# Reading a minibinder's interface with a copper(I)-binding protein

The starting design is a 72-residue minibinder that lays one strand and one helix against a copper(I)-binding protein from Pseudomonadota. All structures and binding effects described here come from computation, not measurement.

Target sequence: MKTLFRTAAFALFATSLSFSAIAHDHSKMGQNDAAAMSEEMMEPVEAGDLTLSDAFTRATLPGAKVGGGYLKIANSSSEADRLIGGSSPAAERVEVHEMKMDGNVMQMRQLKDGLEIPAGGSAELTPGGLHLMLMNITKPLKEGDMIPVTLEFAKAGKVEVQFMVGAANASSMEHN

Starting design: DDERTVTIRRDGDRFDVTLERRVGGRTTRYPPLRFDSIEELLAYRGRTDPDDPDDNDNYLDTALDSLYLHLQ

The two are predicted to dock like this:
Amino acid sequence: MKTLFRTAAFALFATSLSFSAIAHDHSKMGQNDAAAMSEEMMEPVEAGDLTLSDAFTRATLPGAKVGGGYLKIANSSSEADRLIGGSSPAAERVEVHEMKMDGNVMQMRQLKDGLEIPAGGSAELTPGGLHLMLMNITKPLKEGDMIPVTLEFAKAGKVEVQFMVGAANASSMEHN
Amino acid sequence: DDERTVTIRRDGDRFDVTLERRVGGRTTRYPPLRFDSIEELLAYRGRTDPDDPDDNDNYLDTALDSLYLHLQ
């Protein structure tokens, strides 16, 4: 747990290149470890040619039975991949959905055939657009929690990503 | 081939919400919901079985929450 990412002043997380999050350690815990874990959990997840980053969800209101999930997915391959869906111990199932606005009309629907991640491109799942839906959550999602979600890709296979639970109105990971 | 589409139409301070579900090429349109304010819309919570994975009200709850966050 050596170098810390602090210098990276981040602008690009993909290039947190070899210096990595600070100094500490890992493994494990002490009071420093909470801060170090937060920094490490913010780093991208690599899965073959995919890079998954900035994963977050929102705290749920009392009585809510679903939650939203958001992240960025980059694909450096010369071949497209497809996000088919996912699973989580925090929900009965995880689905991929799309929200569209057209004037005063909003439509939301499930992408049953999944979401293409273009060759050499990316997809961004955001609260007002493409997103994950955590169906029938097992308990409320509380700000500050970390929720494991396993995403399934047609080519890359299953990839586990930790989603940080932000405020109920979060628009990005952790910050507003 | 089980697709749900929620359409939310804003009319002034009121909202008309419709759900369609397509299964096997057959489309079912459910009775529309009307809310006279954003507060009524946000207070809506489904009354159906939360353990039913095909429960339309769970899907509606997420769609209405997503609308609220979009309107912020």

The binder's first strand pairs with a target strand: Val6, Ile8 and Arg10 form backbone hydrogen bonds with the target's Met108, Met106 and Asn104, respectively. The binder's second helix covers a methionine-rich surface that includes the target's Met99, Met101, Met106, Met108 and Met133. Each new design is made from the best so far, the incumbent.

## The helix face and the end of the strand

The first design swaps Pro50 to Asp, Ala63 to Gly, Leu67 to Pro and His70 to Glu. Pro50's backbone hydrogen-bonds to target Asn136, while the other three rest on target Met108, Met106 and Met101, respectively. Introducing these swaps lowers the predicted affinity. The model cannot place this binder reliably, so there are no new contacts to read. Glycine and proline may destabilize the helix. The starting design stays.

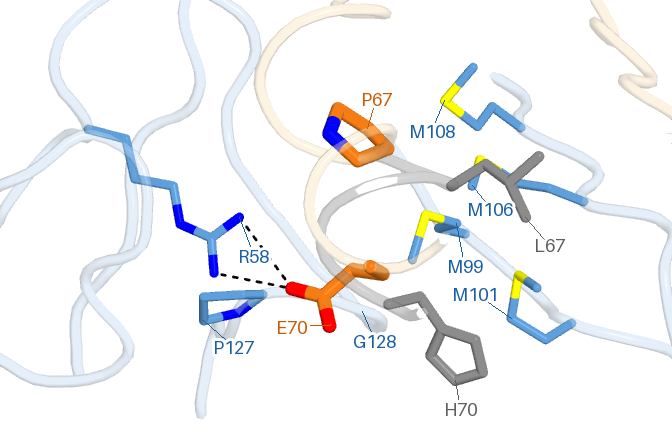
His70 to Glu and Leu67 to Pro near target Met99, Met101 and Met106, with old side chains gray, new ones orange and target residues blue. Throughout, dashed lines are the polar contacts of just the one model drawn; the description keeps to bonds found in a majority of the models.

Next comes Arg10 to Glu, at the position whose backbone pairs with target Asn104. With this swap, modelled binding improves, and the design becomes the incumbent. The binder shifts, and Glu10 adds a second hydrogen bond to Asn104, bonds to the backbone of target Leu4, and lies against target Leu4 and Phe5. Binder Ser66 also gains a hydrogen bond to target His131. The benefit may owe as much to this reseating as to the reversed charge.

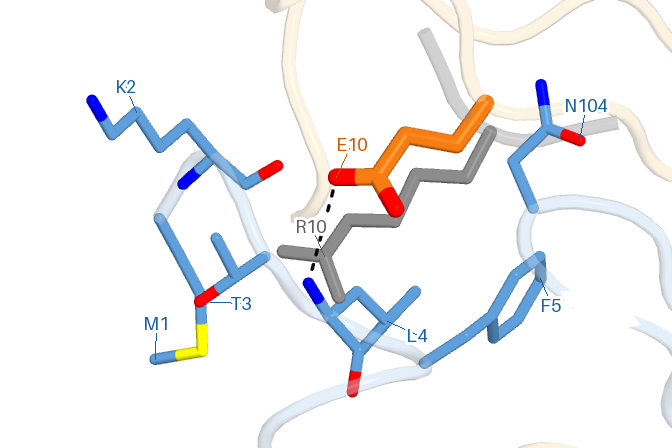
Arg10 to Glu beside target Leu4, Phe5 and Asn104, with the old binder laid onto the new pose.

Asp65 to Val changes a helix residue that leans on target Val66. The predicted outcome is a loss of binding, so Asp65 stays. The valine only grazes target Leu61, the binder moves, and its Thr7 lets go of target Gln107. Valine's branched side chain is a poor fit for helices, which may contribute.

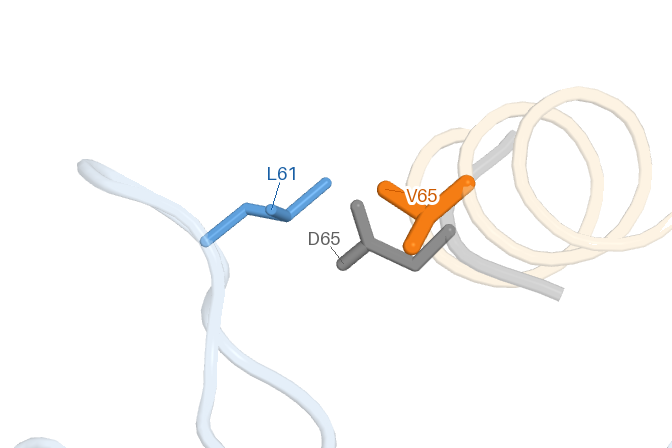
Asp65 to Val near target Leu61, with the old binder superimposed on the new pose.

## The helix center and nearby loops

The next design combines Leu41 to Met, Tyr59 to Phe, Thr62 to Ala and Ser66 to Asn. Leu41 has no lasting target contact. In the incumbent, Tyr59 hydrogen-bonds to target Lys112, Thr62 touches target Met135, and Ser66 bonds to target His131 while touching Met133. If these swaps are introduced, the computed verdict is improvement, and all four are carried forward.

In a shifted pose, Phe59 lies against target His97, Met108 and Arg109, and Ala62 nestles among target Val66, Met108 and Met133. Asn66 keeps the His131 bond and reaches target Met99, while Met41 stays out of the interface. Shedding two hydroxyl groups plausibly suits this largely nonpolar surface, though this design alone cannot apportion the credit.

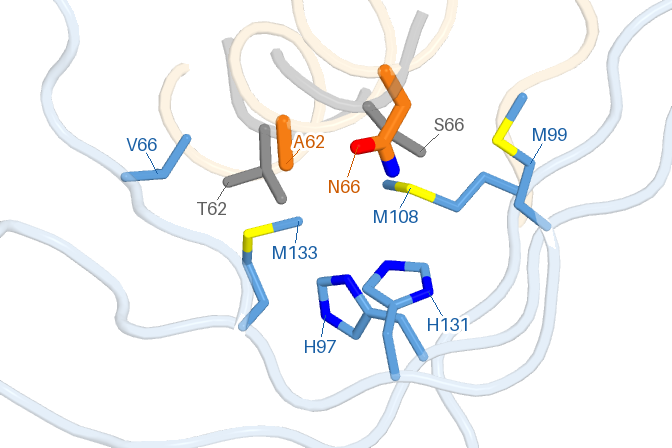
Ser66 to Asn and Thr62 to Ala among target Val66, Met99, Met108, His131 and Met133, with the old binder overlaid on the new pose.

Arg4 to Asn, Ile8 to Tyr, Asp55 to Trp and Asp65 to Met come together. Arg4 forms a salt bridge with target Glu95 and hydrogen bonds with target Gln110. Ile8 pairs with target Met106, Asp55 forms a salt bridge with target Arg93, and Asp65 now touches target Leu61. Introducing the set sharply lowers predicted affinity, and it is dropped.

The strand pairing slips by two residues, so binder positions 4, 6 and 8 face target Met108, Met106 and Asn104. Both salt bridges disappear, although Met65 finds target Val66 and Met133. The bulky Tyr8 may encourage the slip.

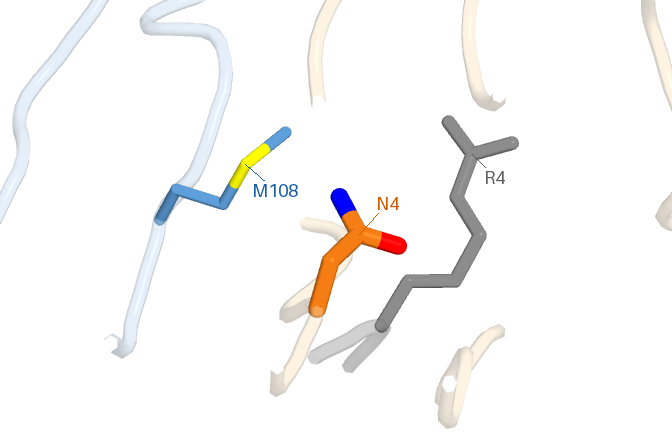
Arg4 to Asn beside target Met108, with the old binder laid onto the new pose.

Another design swaps Leu42 to Met, Gly46 to Thr and Asp55 to Gly. Leu42 makes no consistent contact, Gly46 brushes target Lys65, and Asp55 sits near target Glu92 as well as its partner Arg93. With these swaps, predicted binding improves, giving a new incumbent. Met42 skims target Leu61, Thr46 skims target Gly63 and Lys65, and Gly55 has no steady partner. Relief from Glu92's repulsion may outweigh the lost salt bridge, but the contacts offer no clear explanation.

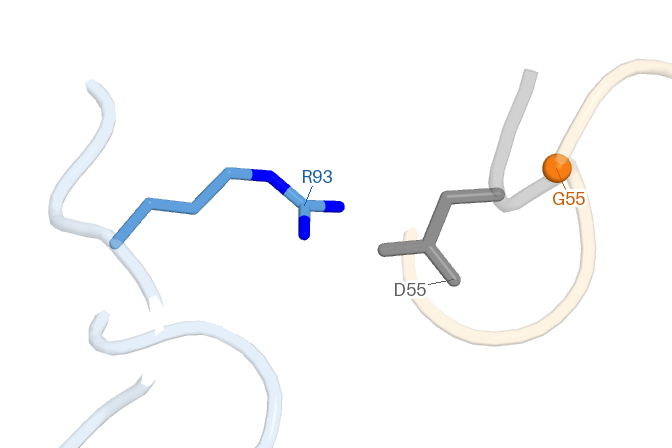
Asp55 to Gly near target Arg93.

## Along the methionine-rich surface

Arg47 to Trp, Phe59 to Val and Asp61 to Ala follow. Arg47 and Asp61 lightly touch target Lys65 and Val66, respectively, while Phe59 spreads across target His97, Met108, Arg109 and Gln110. The computed outcome is a large loss of binding, and the incumbent stands. None of the new residues keeps a stable target contact. The likeliest cause is that valine cannot span the surface the ring covers.

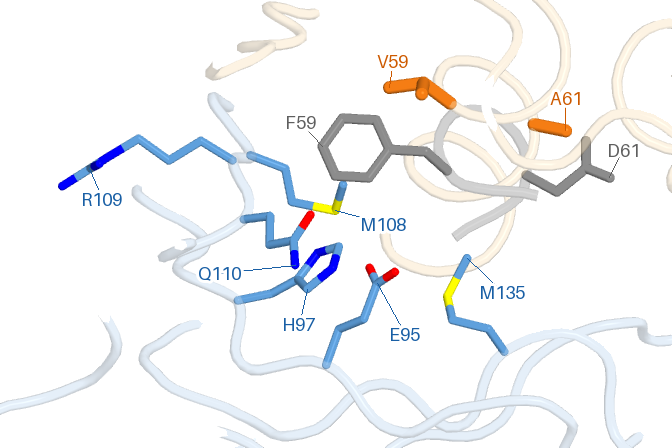
Phe59 to Val and Asp61 to Ala, with target His97, Met108, Arg109 and Gln110.

The next swaps are Glu10 to Asp, Met42 to Gln, Ala63 to Ser and Leu69 to Ile. Glu10 pairs with target Asn104, Ala63 sits on target Met108, and Leu69 rests on target Leu61, which Met42 brushes. If they are introduced, the predicted verdict is severe impairment, so none is kept. Ile69 moves to target Arg58, the other three keep their partners, and binder Leu67 loses target Met101. A serine hydroxyl against methionine may be costly, but these modest changes hardly explain so large a drop.

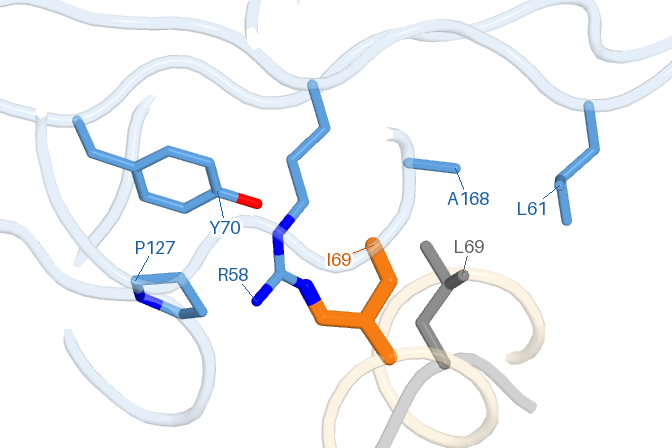
Leu69 to Ile near target Arg58 and Leu61.

Then come Arg4 to Glu, Arg47 to Met, Asn66 to Leu and Leu67 to Ile. Both arginines only graze the target in this incumbent. Asn66 contacts target Met99 and His131, and Leu67 bridges target Met101 and Met106. Introducing the four greatly lowers modelled affinity, and the incumbent holds. Glu4 stays peripheral and Met47 loses contact. Leu66 touches target Met108, His131 and Met133 but offers no side-chain hydrogen bond, and Ile67 trades Met101 for Met99. Losing the His131 bond plausibly costs more than the extra nonpolar contact returns.

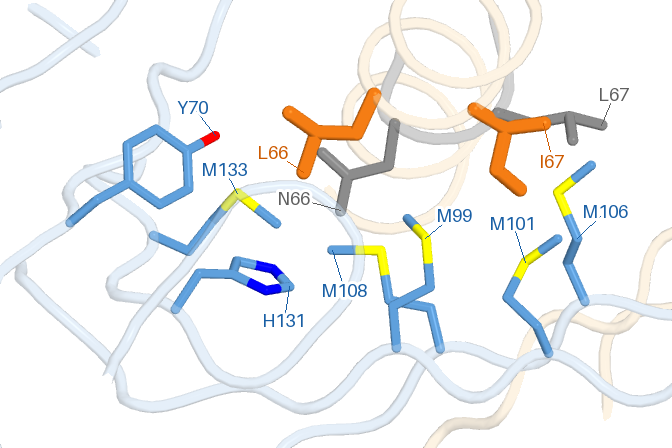
Asn66 to Leu and Leu67 to Ile among target Met99, Met101, Met106 and His131.

Another combination is Glu10 to Arg, Ala62 to Thr, Asn66 to Phe and Leu67 to Phe. The old residues' target partners include Asn104, Met108, His131 and Met101, respectively. With these swaps, predicted binding weakens greatly, and they are set aside. Arg10 keeps the backbone pairing but loses the additional Asn104 bond, and Thr62 trades target Met108 for Met135. Phe66 touches a broad patch without bonding to His131, while Phe67 retains only target Met106. Three larger side chains may overcrowd the helix face.

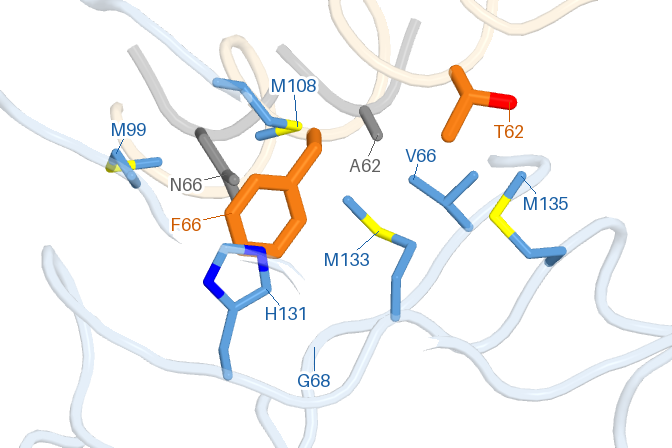
Asn66 to Phe and Ala62 to Thr against target Val66, Met99, His131, Met133 and Met135.

## The paired strand and the helix beside it

Val6 to Leu alters a residue whose backbone pairs with target Met108. The expected outcome is a loss of binding, so Val6 stays. The pairing survives, but binder Leu67 comes off target Met101. Leucine favors strands less than valine does, and its extra length may nudge the helix.

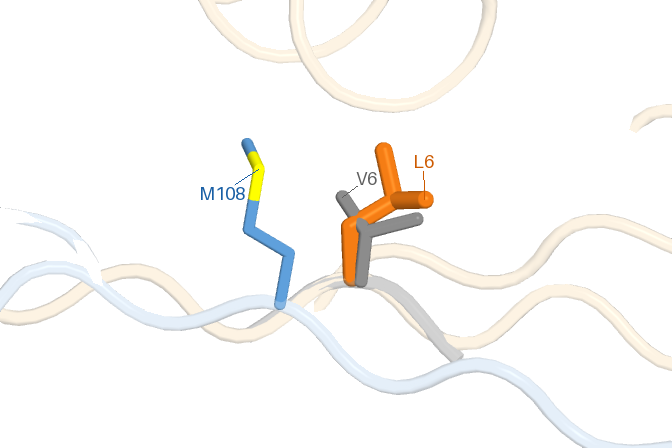
Val6 to Leu beside target Met108.

The next design swaps Ile8 to Phe, Arg45 to Val and Phe59 to Ser. Ile8 rests on target Met106, Arg45 bonds to the backbone of target Pro62, and Phe59 covers the patch around target His97. If these swaps are made, the computed verdict is severe impairment, and the incumbent remains. Ser59 loses contact, and Val45's backbone bonds to target Lys65. Phe8 pairs with target Asn104, displacing binder Glu10. This echoes Tyr8 and suggests that a ring here pushes the strand out of register, though losing Phe59 could matter as much.

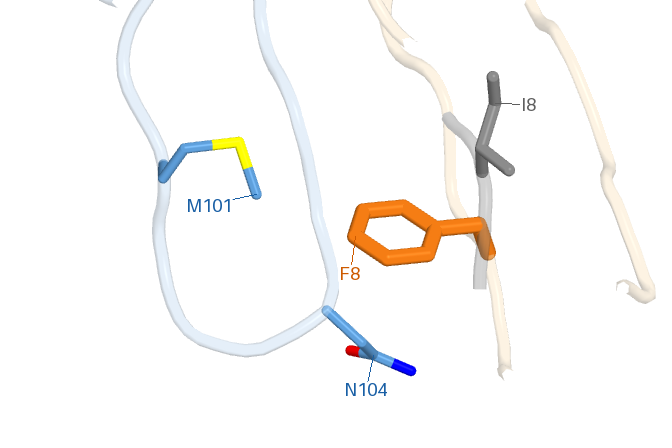
Ile8 to Phe near target Met101 and Asn104, with the old binder superimposed on the new pose.

Ala62 to Thr now appears alone, at the spot enclosed by target Val66, Met108 and Met133. Introducing it sharply lowers predicted affinity, so alanine is retained. Threonine touches the same three residues, but binder Leu67 loses target Met101. The larger, partly polar side chain probably keeps the helix from seating closely. This suggests that Ala62 contributed to the earlier four-swap gain.

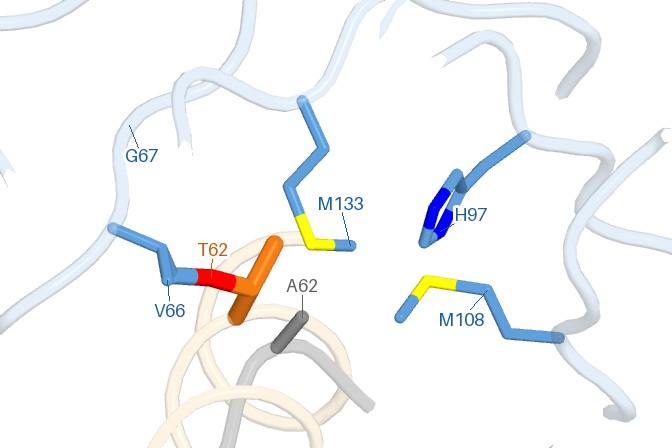
Ala62 to Thr among target Val66, Met108 and Met133.

Thr5 to Ile, Asn66 to Pro and Leu67 to Tyr arrive together. Thr5 touches target Gln107, Asn66 bonds to target His131, and Leu67 spans target Met101 and Met106. With these swaps, modelled binding weakens, and the incumbent is unchanged. Ile5 keeps Gln107, Pro66 merely skims target Met99 and Met133, and Tyr67 holds only Met106. The missing hydrogen bond and proline's strain on the helix are plausible causes.

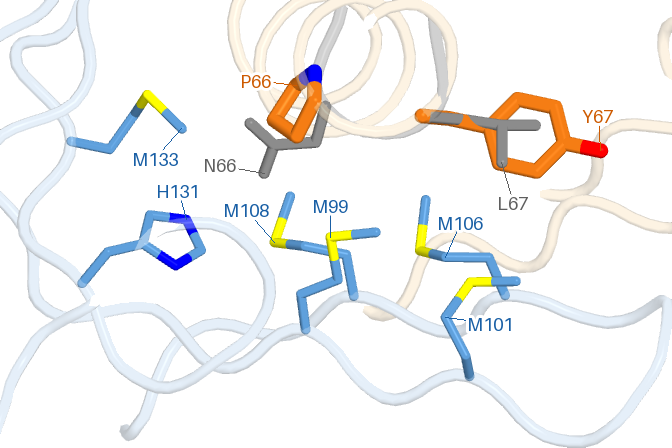
Asn66 to Pro and Leu67 to Tyr near target Met99, Met101, Met106 and His131.

Asp2 to Tyr, Thr5 to Trp and Ile8 to Val all fall on the first strand. Asp2 forms a salt bridge with target Lys112, while Thr5 and Ile8 lie against target Gln107 and Met106. The predicted outcome is a loss of binding, and the swaps are dropped. Tyr2 only brushes target Gln110 and Lys112, Trp5 turns to target Arg109, and Val8 preserves the Met106 contacts. The lost salt bridge is a reasonable suspect, though it is not tested alone.

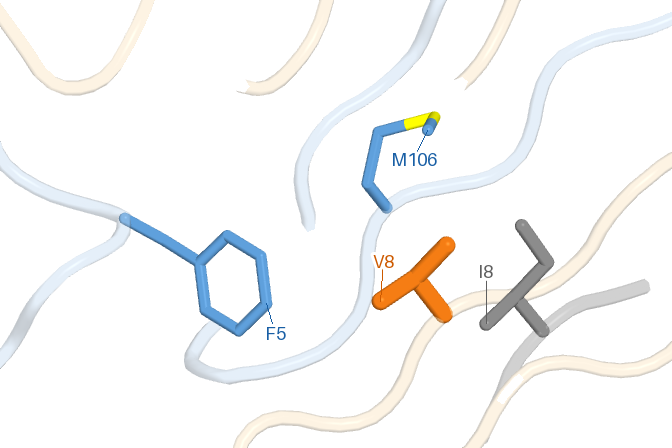
Ile8 to Val beside target Phe5 and Met106.

## What this target wants

The best design overall carries Arg10 to Glu, Leu41 to Met, Leu42 to Met, Gly46 to Thr, Asp55 to Gly, Tyr59 to Phe, Thr62 to Ala and Ser66 to Asn. It is predicted to bind far better than the start, and its interface is modelled with confidence.

Final design: DDERTVTIREDGDRFDVTLERRVGGRTTRYPPLRFDSIEEMMAYRTRTDPDDPDGNDNFLDAALDNLYLHLQ

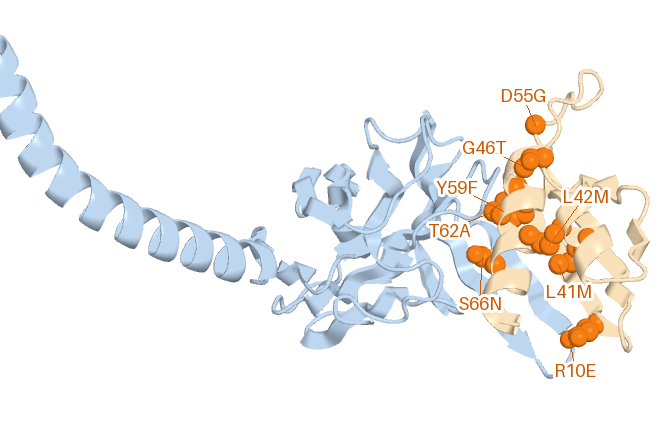
The final complex, with the target pale blue, the binder pale orange and side chains that differ from the start as orange spheres.

The predictions favor a binder strand held in register, with positions 6, 8 and 10 paired to target Met108, Met106 and Asn104. They prefer the branched Val6 and Ile8, and glutamate over arginine at 10. An acidic residue at 2 complements target Lys112.

On the helix, the favored design has a nonpolar ring at 59 over target His97 and Met108, and small alanines at 62 and 63. Asparagine at 66 hydrogen-bonds to target His131, and leucine at 67 reaches both target Met101 and Met106. The case for Ala62 is the most direct, since the other four change only in combinations.

The predictions argue against rings at 8, small residues at 59, added bulk at 62, valine at 65 and proline within the helix. Although this surface is rich in methionine, they favor a close fit that preserves its hydrogen bonds over simply adding larger hydrophobic side chains.